Nanobody substitutions against an alphaproteobacterial helix-turn-helix regulator

The target was a helix-turn-helix transcriptional regulator from Alphaproteobacteria, possibly a single domain of it.

Target sequence: MIDLVDEQTACRIIGGESNPIHRSTLWRGINSGRYPRPLKMNQSTNRWRRDELIAVIERAVAERDEQAA

Starting nanobody, numbered sequentially rather than by an antibody scheme: QVQLVESGGGLVQPGGSLRLSCAASGSIFGEARKGWYRQAPGKQRELVAHISYLGTTNYADSVKGRFTISRDNAKNTVYLQMNSLKPEDTAVYYCNEQAYGLDPDGNLLEPRYSSWGQGTQVTVSS

A model of the two together, with the target as the first chain:
């Protein structure tokens, strides 16, 4: 089953456990293509795939790790 | 605050195998990178292996081909399968979690703190 999260959790995942990003930062990143677009569950409900959000962070970590090597 | 508890250490002969486990409890950030480190007497703590939430692994050269890291995200548990053990593998083994994030400009933030367990002794001796 696909693990879906709400906007508040998406902000927490992207910014880290103790430093969530603001929702305006999330949507700016979505519109620029930096963060994944949500799935629309109904007219007013957005959900994000947890694995897609984490992939953004893990890509950044991997790039940092390769540059340090 | 997250608590990490290692288990599975012990005394084993050269060529033997052990499987280490590390369970997380408390205030868990389940998306953290998990890792195993080791420290022999008089030496610095060194990376053995780490595994990301999505399953990307990295191994120290000294253990490649002999050790396998894995994780069970549902149980918040990381494992280290250690095969073909050698005397130089003797150390206290620690598990670790590091949670990463991005700042508002999209730059990677290093974790301010990482969580460590208390360690489990592995002794490889004939």
């Amino acid at each position: 089953m696909i693990d879906l999260v709400d906007e508040q959790t998406a902000c927490r995942i992207i910014g880290g456990e103790s430093n969530p990003i603001h929702r305006s930062t999330l949507w700016r990143g979505i519109n620029s293509g930096r963060y994944p677009r949500p799935l629309k569950m109904n007219q007013s409900t957005n959900r994000w795939r947890r694995d897609e959000l984490i992939a953004v962070i893990e890509r950044a970590v991997a790039e940092r790790d390769e540059q340090a090597a | 605050q997250v608590q990490l508890v290692e288990s599975g250490g012990g005394l084993v002969q050269p060529g033997g195998s052990l499987r280490l486990s590390c369970a997380a409890s408390g205030s868990i950030f389940g998306e953290a990178r998990k890792g195993w480190y080791r420290q022999a007497p008089g030496k610095q703590r060194e990376l053995v292996a780490h595994i990301s939430y999505l399953g990307t692994t990295n191994y120290a050269d000294s253990v490649k081909g002999r050790f396998t890291i894995s994780r069970d995200n549902a149980k918040n548990t990381v494992y280290l399968q250690m095969n073909s053990l050698k005397p130089e593998d003797t150390a206290v083994y620690y598990c670790n979690e590091q949670a990463y994030g991005l700042d508002p400009d999209g730059n990677l933030l290093e974790p301010r703190y990482s969580s460590w367990g208390q360690g489990t002794q592995v002794t490889v001796s004939s």

All structures and binding effects described here were predicted by computation, and none was measured.

The Tyr53Asp/Glu110Phe change seemed to hurt predicted binding badly. In the starting design, Tyr53 of CDR2 had lain against target Arg50 and Ile54, and Glu110 of CDR3 had formed a salt bridge with target Arg64. The mutant could not be placed reliably on the target, so neither substitution could be singled out.

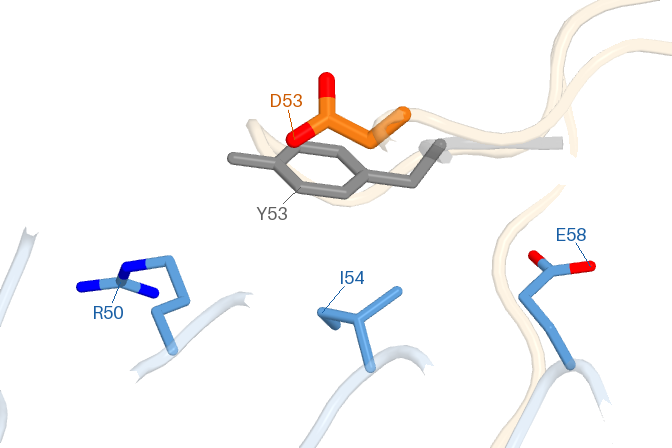
Tyr53Asp near target Arg50, Ile54 and Glu58, with the old side chain gray, the new one orange and target residues blue. Each close-up shows one of several predicted models, with close polar atoms joined by dashes; the text goes by what most predictions agree on, which may be fewer bonds.

Arg33Asp/Gly106Asp/Leu109Phe was modelled to bind far more weakly than the starting design and gave no dependable pose. Gly106 and Leu109 of CDR3 had only grazed the target, whereas Arg33 of CDR1 had paired with target Asp65. Reversing that charge may have turned attraction into repulsion.

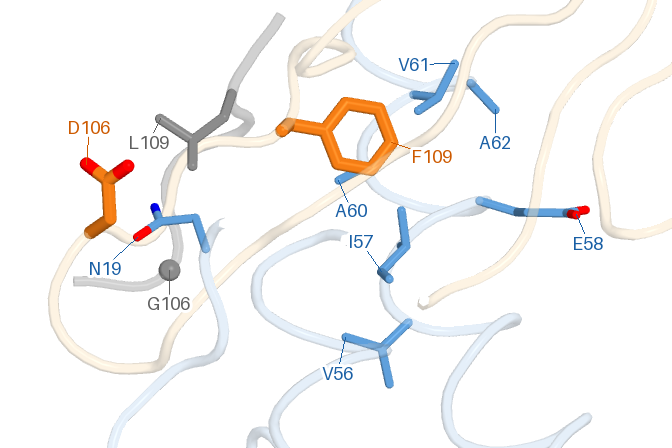
Leu109Phe and Gly106Asp overlaid on the earlier pose, with target Asn19 and residues from Val56 to Ala62.

After Phe29Arg/Ser52Asn/Tyr100Glu, predicted affinity was much lower. Arg29 in CDR1 lost the contacts of phenylalanine with target Arg12 and Glu17, although Glu100 in CDR3 still met target Val61. Asn52 touched target Glu58 without the serine's hydrogen bond, and the backbone bonds from binder residues 53 and 54 to that glutamate also disappeared.

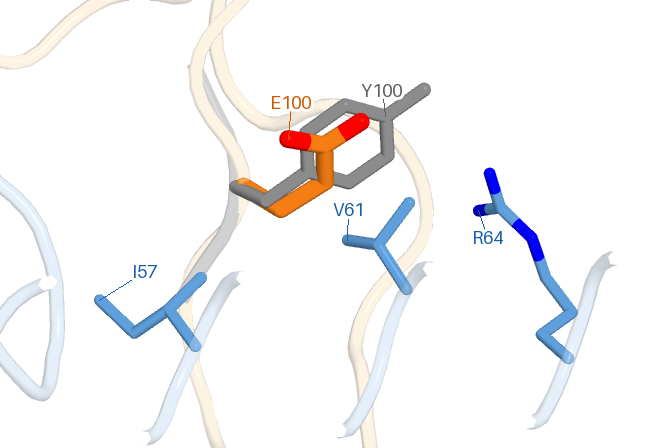
Tyr100Glu beside target Ile57, Val61 and Arg64.

For the Tyr53Leu/Leu54Gly mutant, computed affinity declined sharply, and its position on the target was uncertain. Leu54 of CDR2 had covered target Asp51, Ile54, Ala55 and Glu58. Glycine has no side chain to fill that space and may also have loosened the loop.

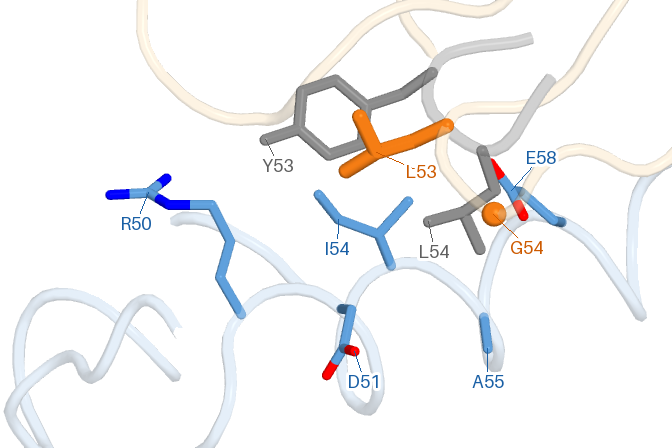
Tyr53Leu and Leu54Gly with target Arg50, Asp51, Ile54, Ala55 and Glu58.

The binder with Ser52Gln/Leu54Val/Leu102Pro was a far weaker predicted hit than the starting design, with no trustworthy pose. Ser52 and Leu54 had both bonded to target Glu58, and Leu102 of CDR3 had shared a backbone hydrogen bond with target Ile14. Proline lacks an amide hydrogen and restricts the backbone, which could have disrupted that pairing.

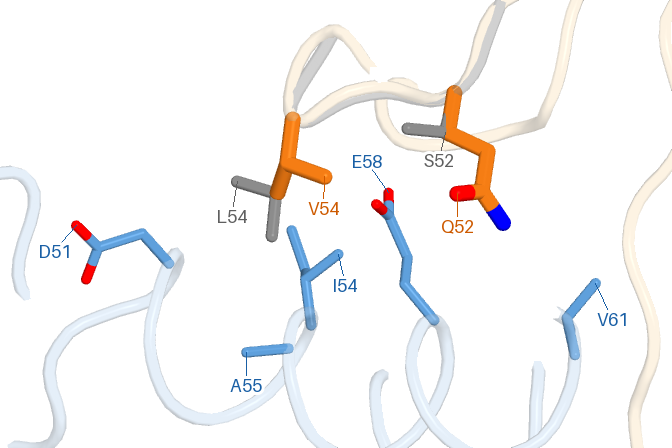
Leu54Val and Ser52Gln overlaid on the earlier pose, with target Asp51, Ile54, Ala55, Glu58 and Val61.

The Phe29Leu/Glu31Asp/Arg112Leu change appeared to help predicted binding, and this mutant became the current lead. Leu29 retained target Arg12 and Glu17 and added Ile13. The shorter Asp31 gave up contact with target Ile13 and a salt bridge to Arg50 but stayed against Ile54. In CDR3, Leu112 reached target Gly16, and Leu102 gained target Ile57. Better nonpolar packing may have outweighed the lost charge pair.

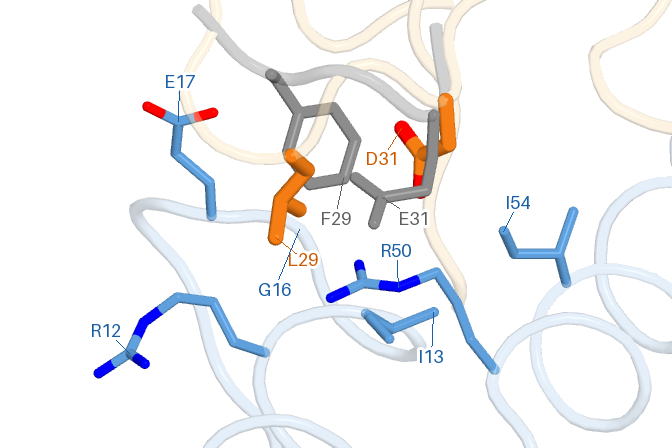
Phe29Leu and Glu31Asp among target Arg12, Ile13, Gly16, Glu17, Arg50 and Ile54.

Gln98Glu/Glu110Pro/Pro111Ala was computed to bind more strongly than the current lead and replaced it. None of the new CDR3 residues made lasting contact, and Glu110 had by then only brushed target Arg64. Tyr100 settled against that arginine, while Leu112 left target Gly16. The contacts explained little, although moving the proline may have reshaped the loop.

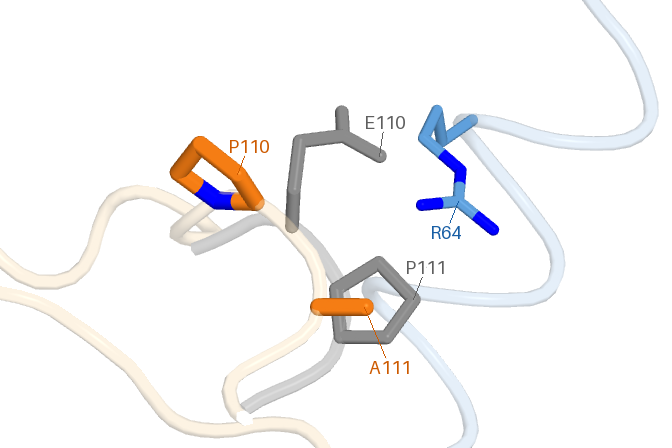
Glu110Pro and Pro111Ala with target Arg64.

After Leu54Lys/Asp105Tyr, expected affinity was lower. Lys54 only skimmed target Glu58, abandoning the patch that leucine had covered, and Ser52 lost its hydrogen bond to the same glutamate. Position 105 in CDR3 remained at the fringe of target Arg34. A positive charge thus seemed a poor replacement for leucine, despite the acidic target residues nearby.

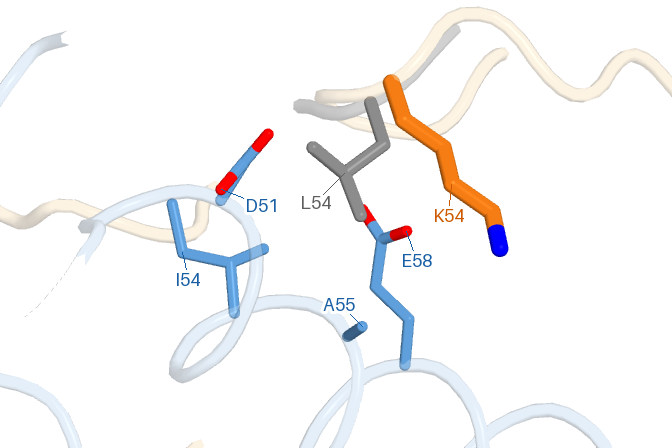
Leu54Lys beside target Asp51, Ile54, Ala55 and Glu58.

For Leu29Pro/Asp31Tyr, modelled affinity fell steeply. Tyr31 extended from target Ile54 across Ile57, Glu58 and Val61, but Pro29 lost target Arg12 and Ile13. Tyr53 also lost its contact with target Arg50 and its backbone bond to Glu58, suggesting that the bulky new ring may have displaced CDR2.

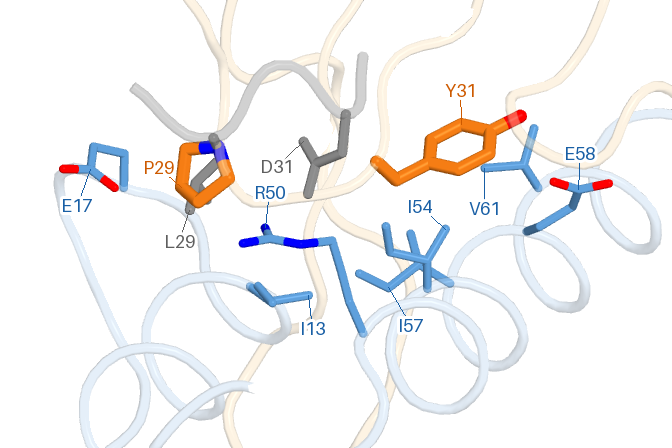
Leu29Pro and Asp31Tyr with target Ile13, Glu17, Arg50, Ile54, Ile57, Glu58 and Val61.

The binder with Ser52Val/Tyr53Val/Leu102Ile was a predicted hit comparable to the current lead, which was retained. Val52 touched target Glu58 without a hydrogen bond, while Val53 lost target Arg50 but kept Ile54 and the backbone bond to Glu58. Ile102 preserved the backbone pairing with target Ile14, its side chain exchanging Ile14 and Tyr35 for Val56 while staying against Ile57. These backbone bonds may have made the substitutions tolerable.

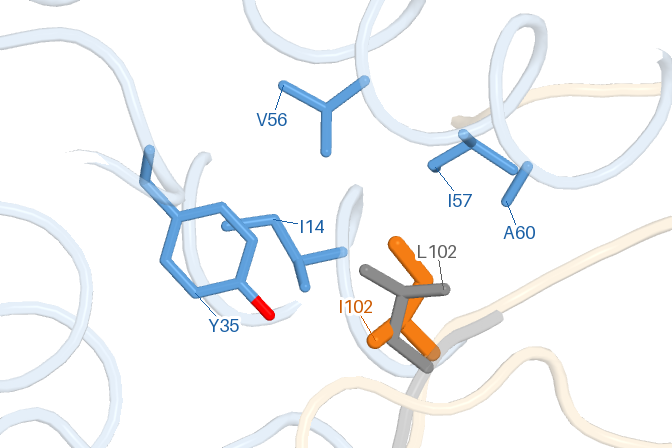
Leu102Ile among target Ile14, Tyr35, Val56, Ile57 and Ala60.

The Leu29Ile/Leu108Gly/Leu112Pro change seemed to damage predicted binding severely. Ile29 kept the leucine's packing partners, and position 112 stayed peripheral. Gly108 in CDR3, however, no longer reached target Ala60, Val61 or Arg64, making the uncovered helix surface the likeliest cause.

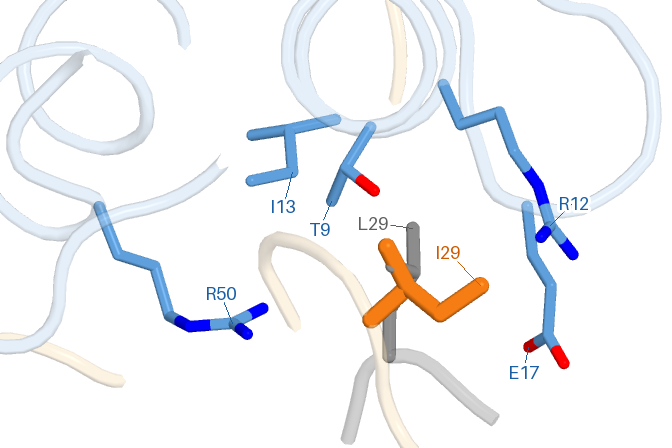
Leu29Ile with target Thr9, Arg12, Ile13, Glu17 and Arg50.

Leu29Pro/Tyr100Ser/Leu108Phe was predicted to bind far more weakly than the current lead, and no reliable complex emerged. Tyr100 had rested on target Val61 and hydrogen-bonded to Arg64, both also contacted by Leu108. Shrinking one side chain and enlarging the other may have spoiled this fit, though Pro29 could also have contributed.

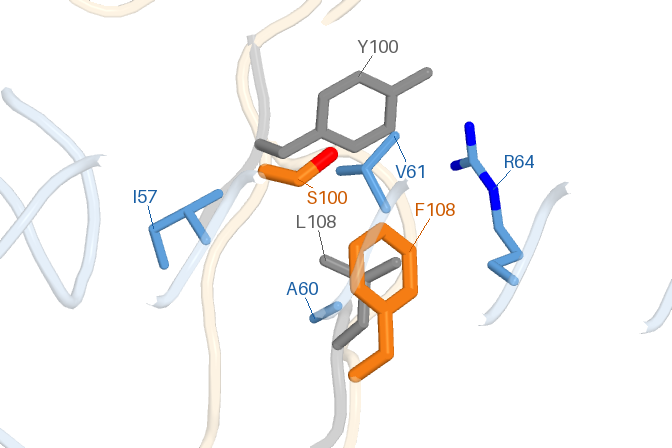
Leu108Phe and Tyr100Ser beside target Ile57, Ala60, Val61 and Arg64.

After Ser27Asp/Ile28Arg/Pro104Tyr, computed affinity was about the same, and the current lead stood. In CDR1, Asp27 made no stable contact, and the arginine lost the packing and backbone bond of Ile28 with target Glu17. In CDR3, Tyr104 gained both kinds of contact with target Arg28, which proline had scarcely reached. The gains and losses may have cancelled.

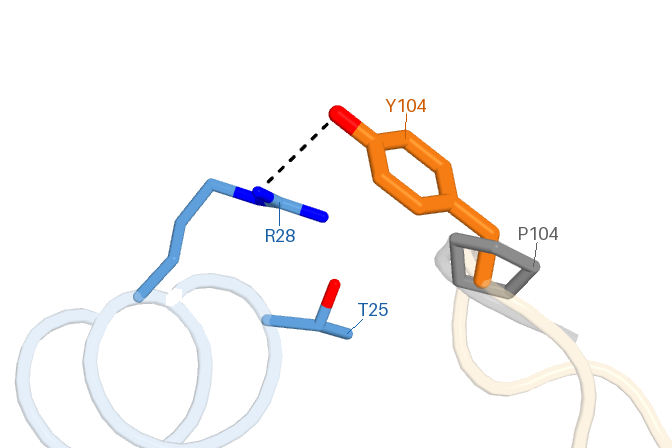
Pro104Tyr beside target Thr25 and Arg28.

For Leu29Ile/Leu102Asn/Leu109Ile, predicted affinity dropped greatly. Asn102 kept the backbone bond to target Ile14 and hydrogen-bonded to Tyr35, but lost Ile57, suggesting that a polar amide suited this nonpolar site poorly. Ile109 lay clear of the target. Ile29 this time lost target Arg12 and Ile13 and only grazed Glu17, so CDR1 may have shared the cost.

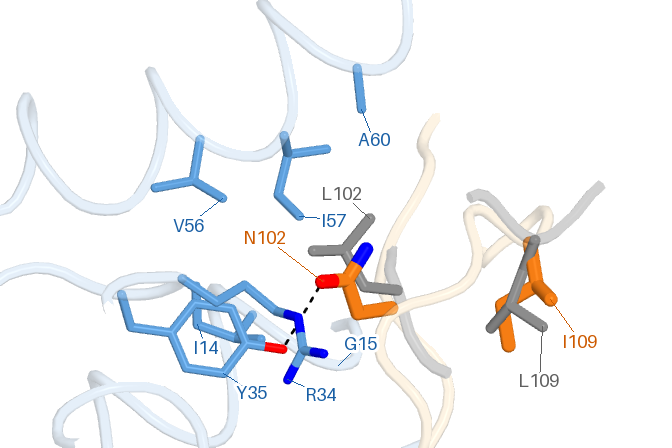
Leu102Asn and Leu109Ile with target Ile14, Gly15, Arg34, Tyr35, Val56, Ile57 and Ala60.

The binder with Tyr53Leu/Tyr100Leu/Leu108Met was a much weaker hit than the current lead in the model. Met108 reproduced the leucine's contacts, but Leu100 left target Val61 and Arg64 for Ile57. Leu53 kept target Ile54 while losing Arg50 and the backbone bond to Glu58, which the tolerated valine had preserved. Either loss could have mattered.

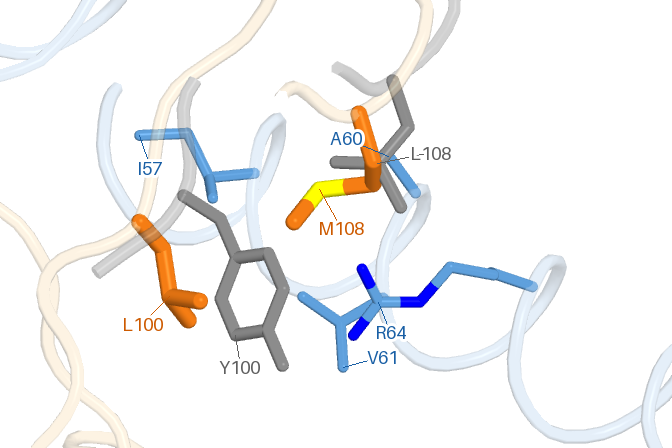
Leu108Met and Tyr100Leu with target Ile57, Ala60, Val61 and Arg64.

The Lys34Arg/Tyr53Glu change appeared to improve predicted binding and was carried forward. Binder residue 34 in CDR1 had no persistent contact before or after. Glu53 retained the tyrosine's contacts and added a salt bridge to target Arg50, which also gained backbone bonds from binder Ile28 and Leu29. The bridge plausibly helped, although it was not tested alone. The shorter aspartate tried earlier may have lacked the reach, or suffered from the accompanying Glu110Phe.

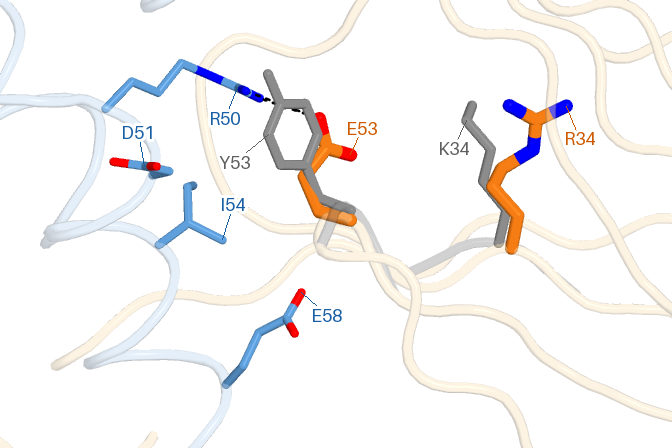
Tyr53Glu and Lys34Arg with target Arg50, Asp51, Ile54 and Glu58.

This mutant was the best overall, with a confidently modelled interface and far stronger predicted binding than the starting design. It carried Phe29Leu/Glu31Asp/Lys34Arg/Tyr53Glu/Gln98Glu/Glu110Pro/Pro111Ala/Arg112Leu.

Final sequence: QVQLVESGGGLVQPGGSLRLSCAASGSILGDARRGWYRQAPGKQRELVAHISELGTTNYADSVKGRFTISRDNAKNTVYLQMNSLKPEDTAVYYCNEEAYGLDPDGNLLPALYSSWGQGTQVTVSS

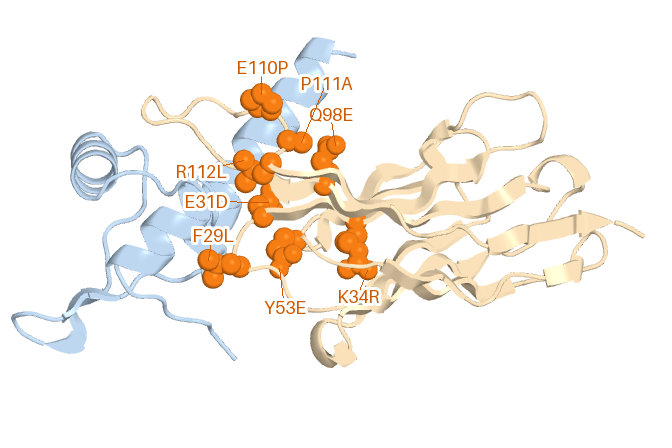
The final complex, with the target pale blue, the binder pale orange and side chains differing from the start as orange spheres.

Although no substitution was tested alone, the predictions favored nonpolar coverage of the target helix from Arg50 to Asp65, secured by polar contacts. In CDR1, they favored leucine at position 29 against target Ile13, a compact residue at 31, and Arg33 paired with target Asp65. In CDR2, they favored a small residue at 52, glutamate at 53 facing target Arg50, and leucine at 54, with backbone bonds to target Glu58 intact. In CDR3, they favored Tyr100 and Leu108 over target Val61, and leucine or isoleucine at 102, touching target Ile57 and backbone-paired with Ile14. Binder positions 27, 28, 104, 110 and 111 appeared more permissive. The predictions argued against arginine or proline at 29, charge reversal at 33, glycine at 54 or 108, lysine at 54, replacement of Tyr100, and asparagine or proline at 102.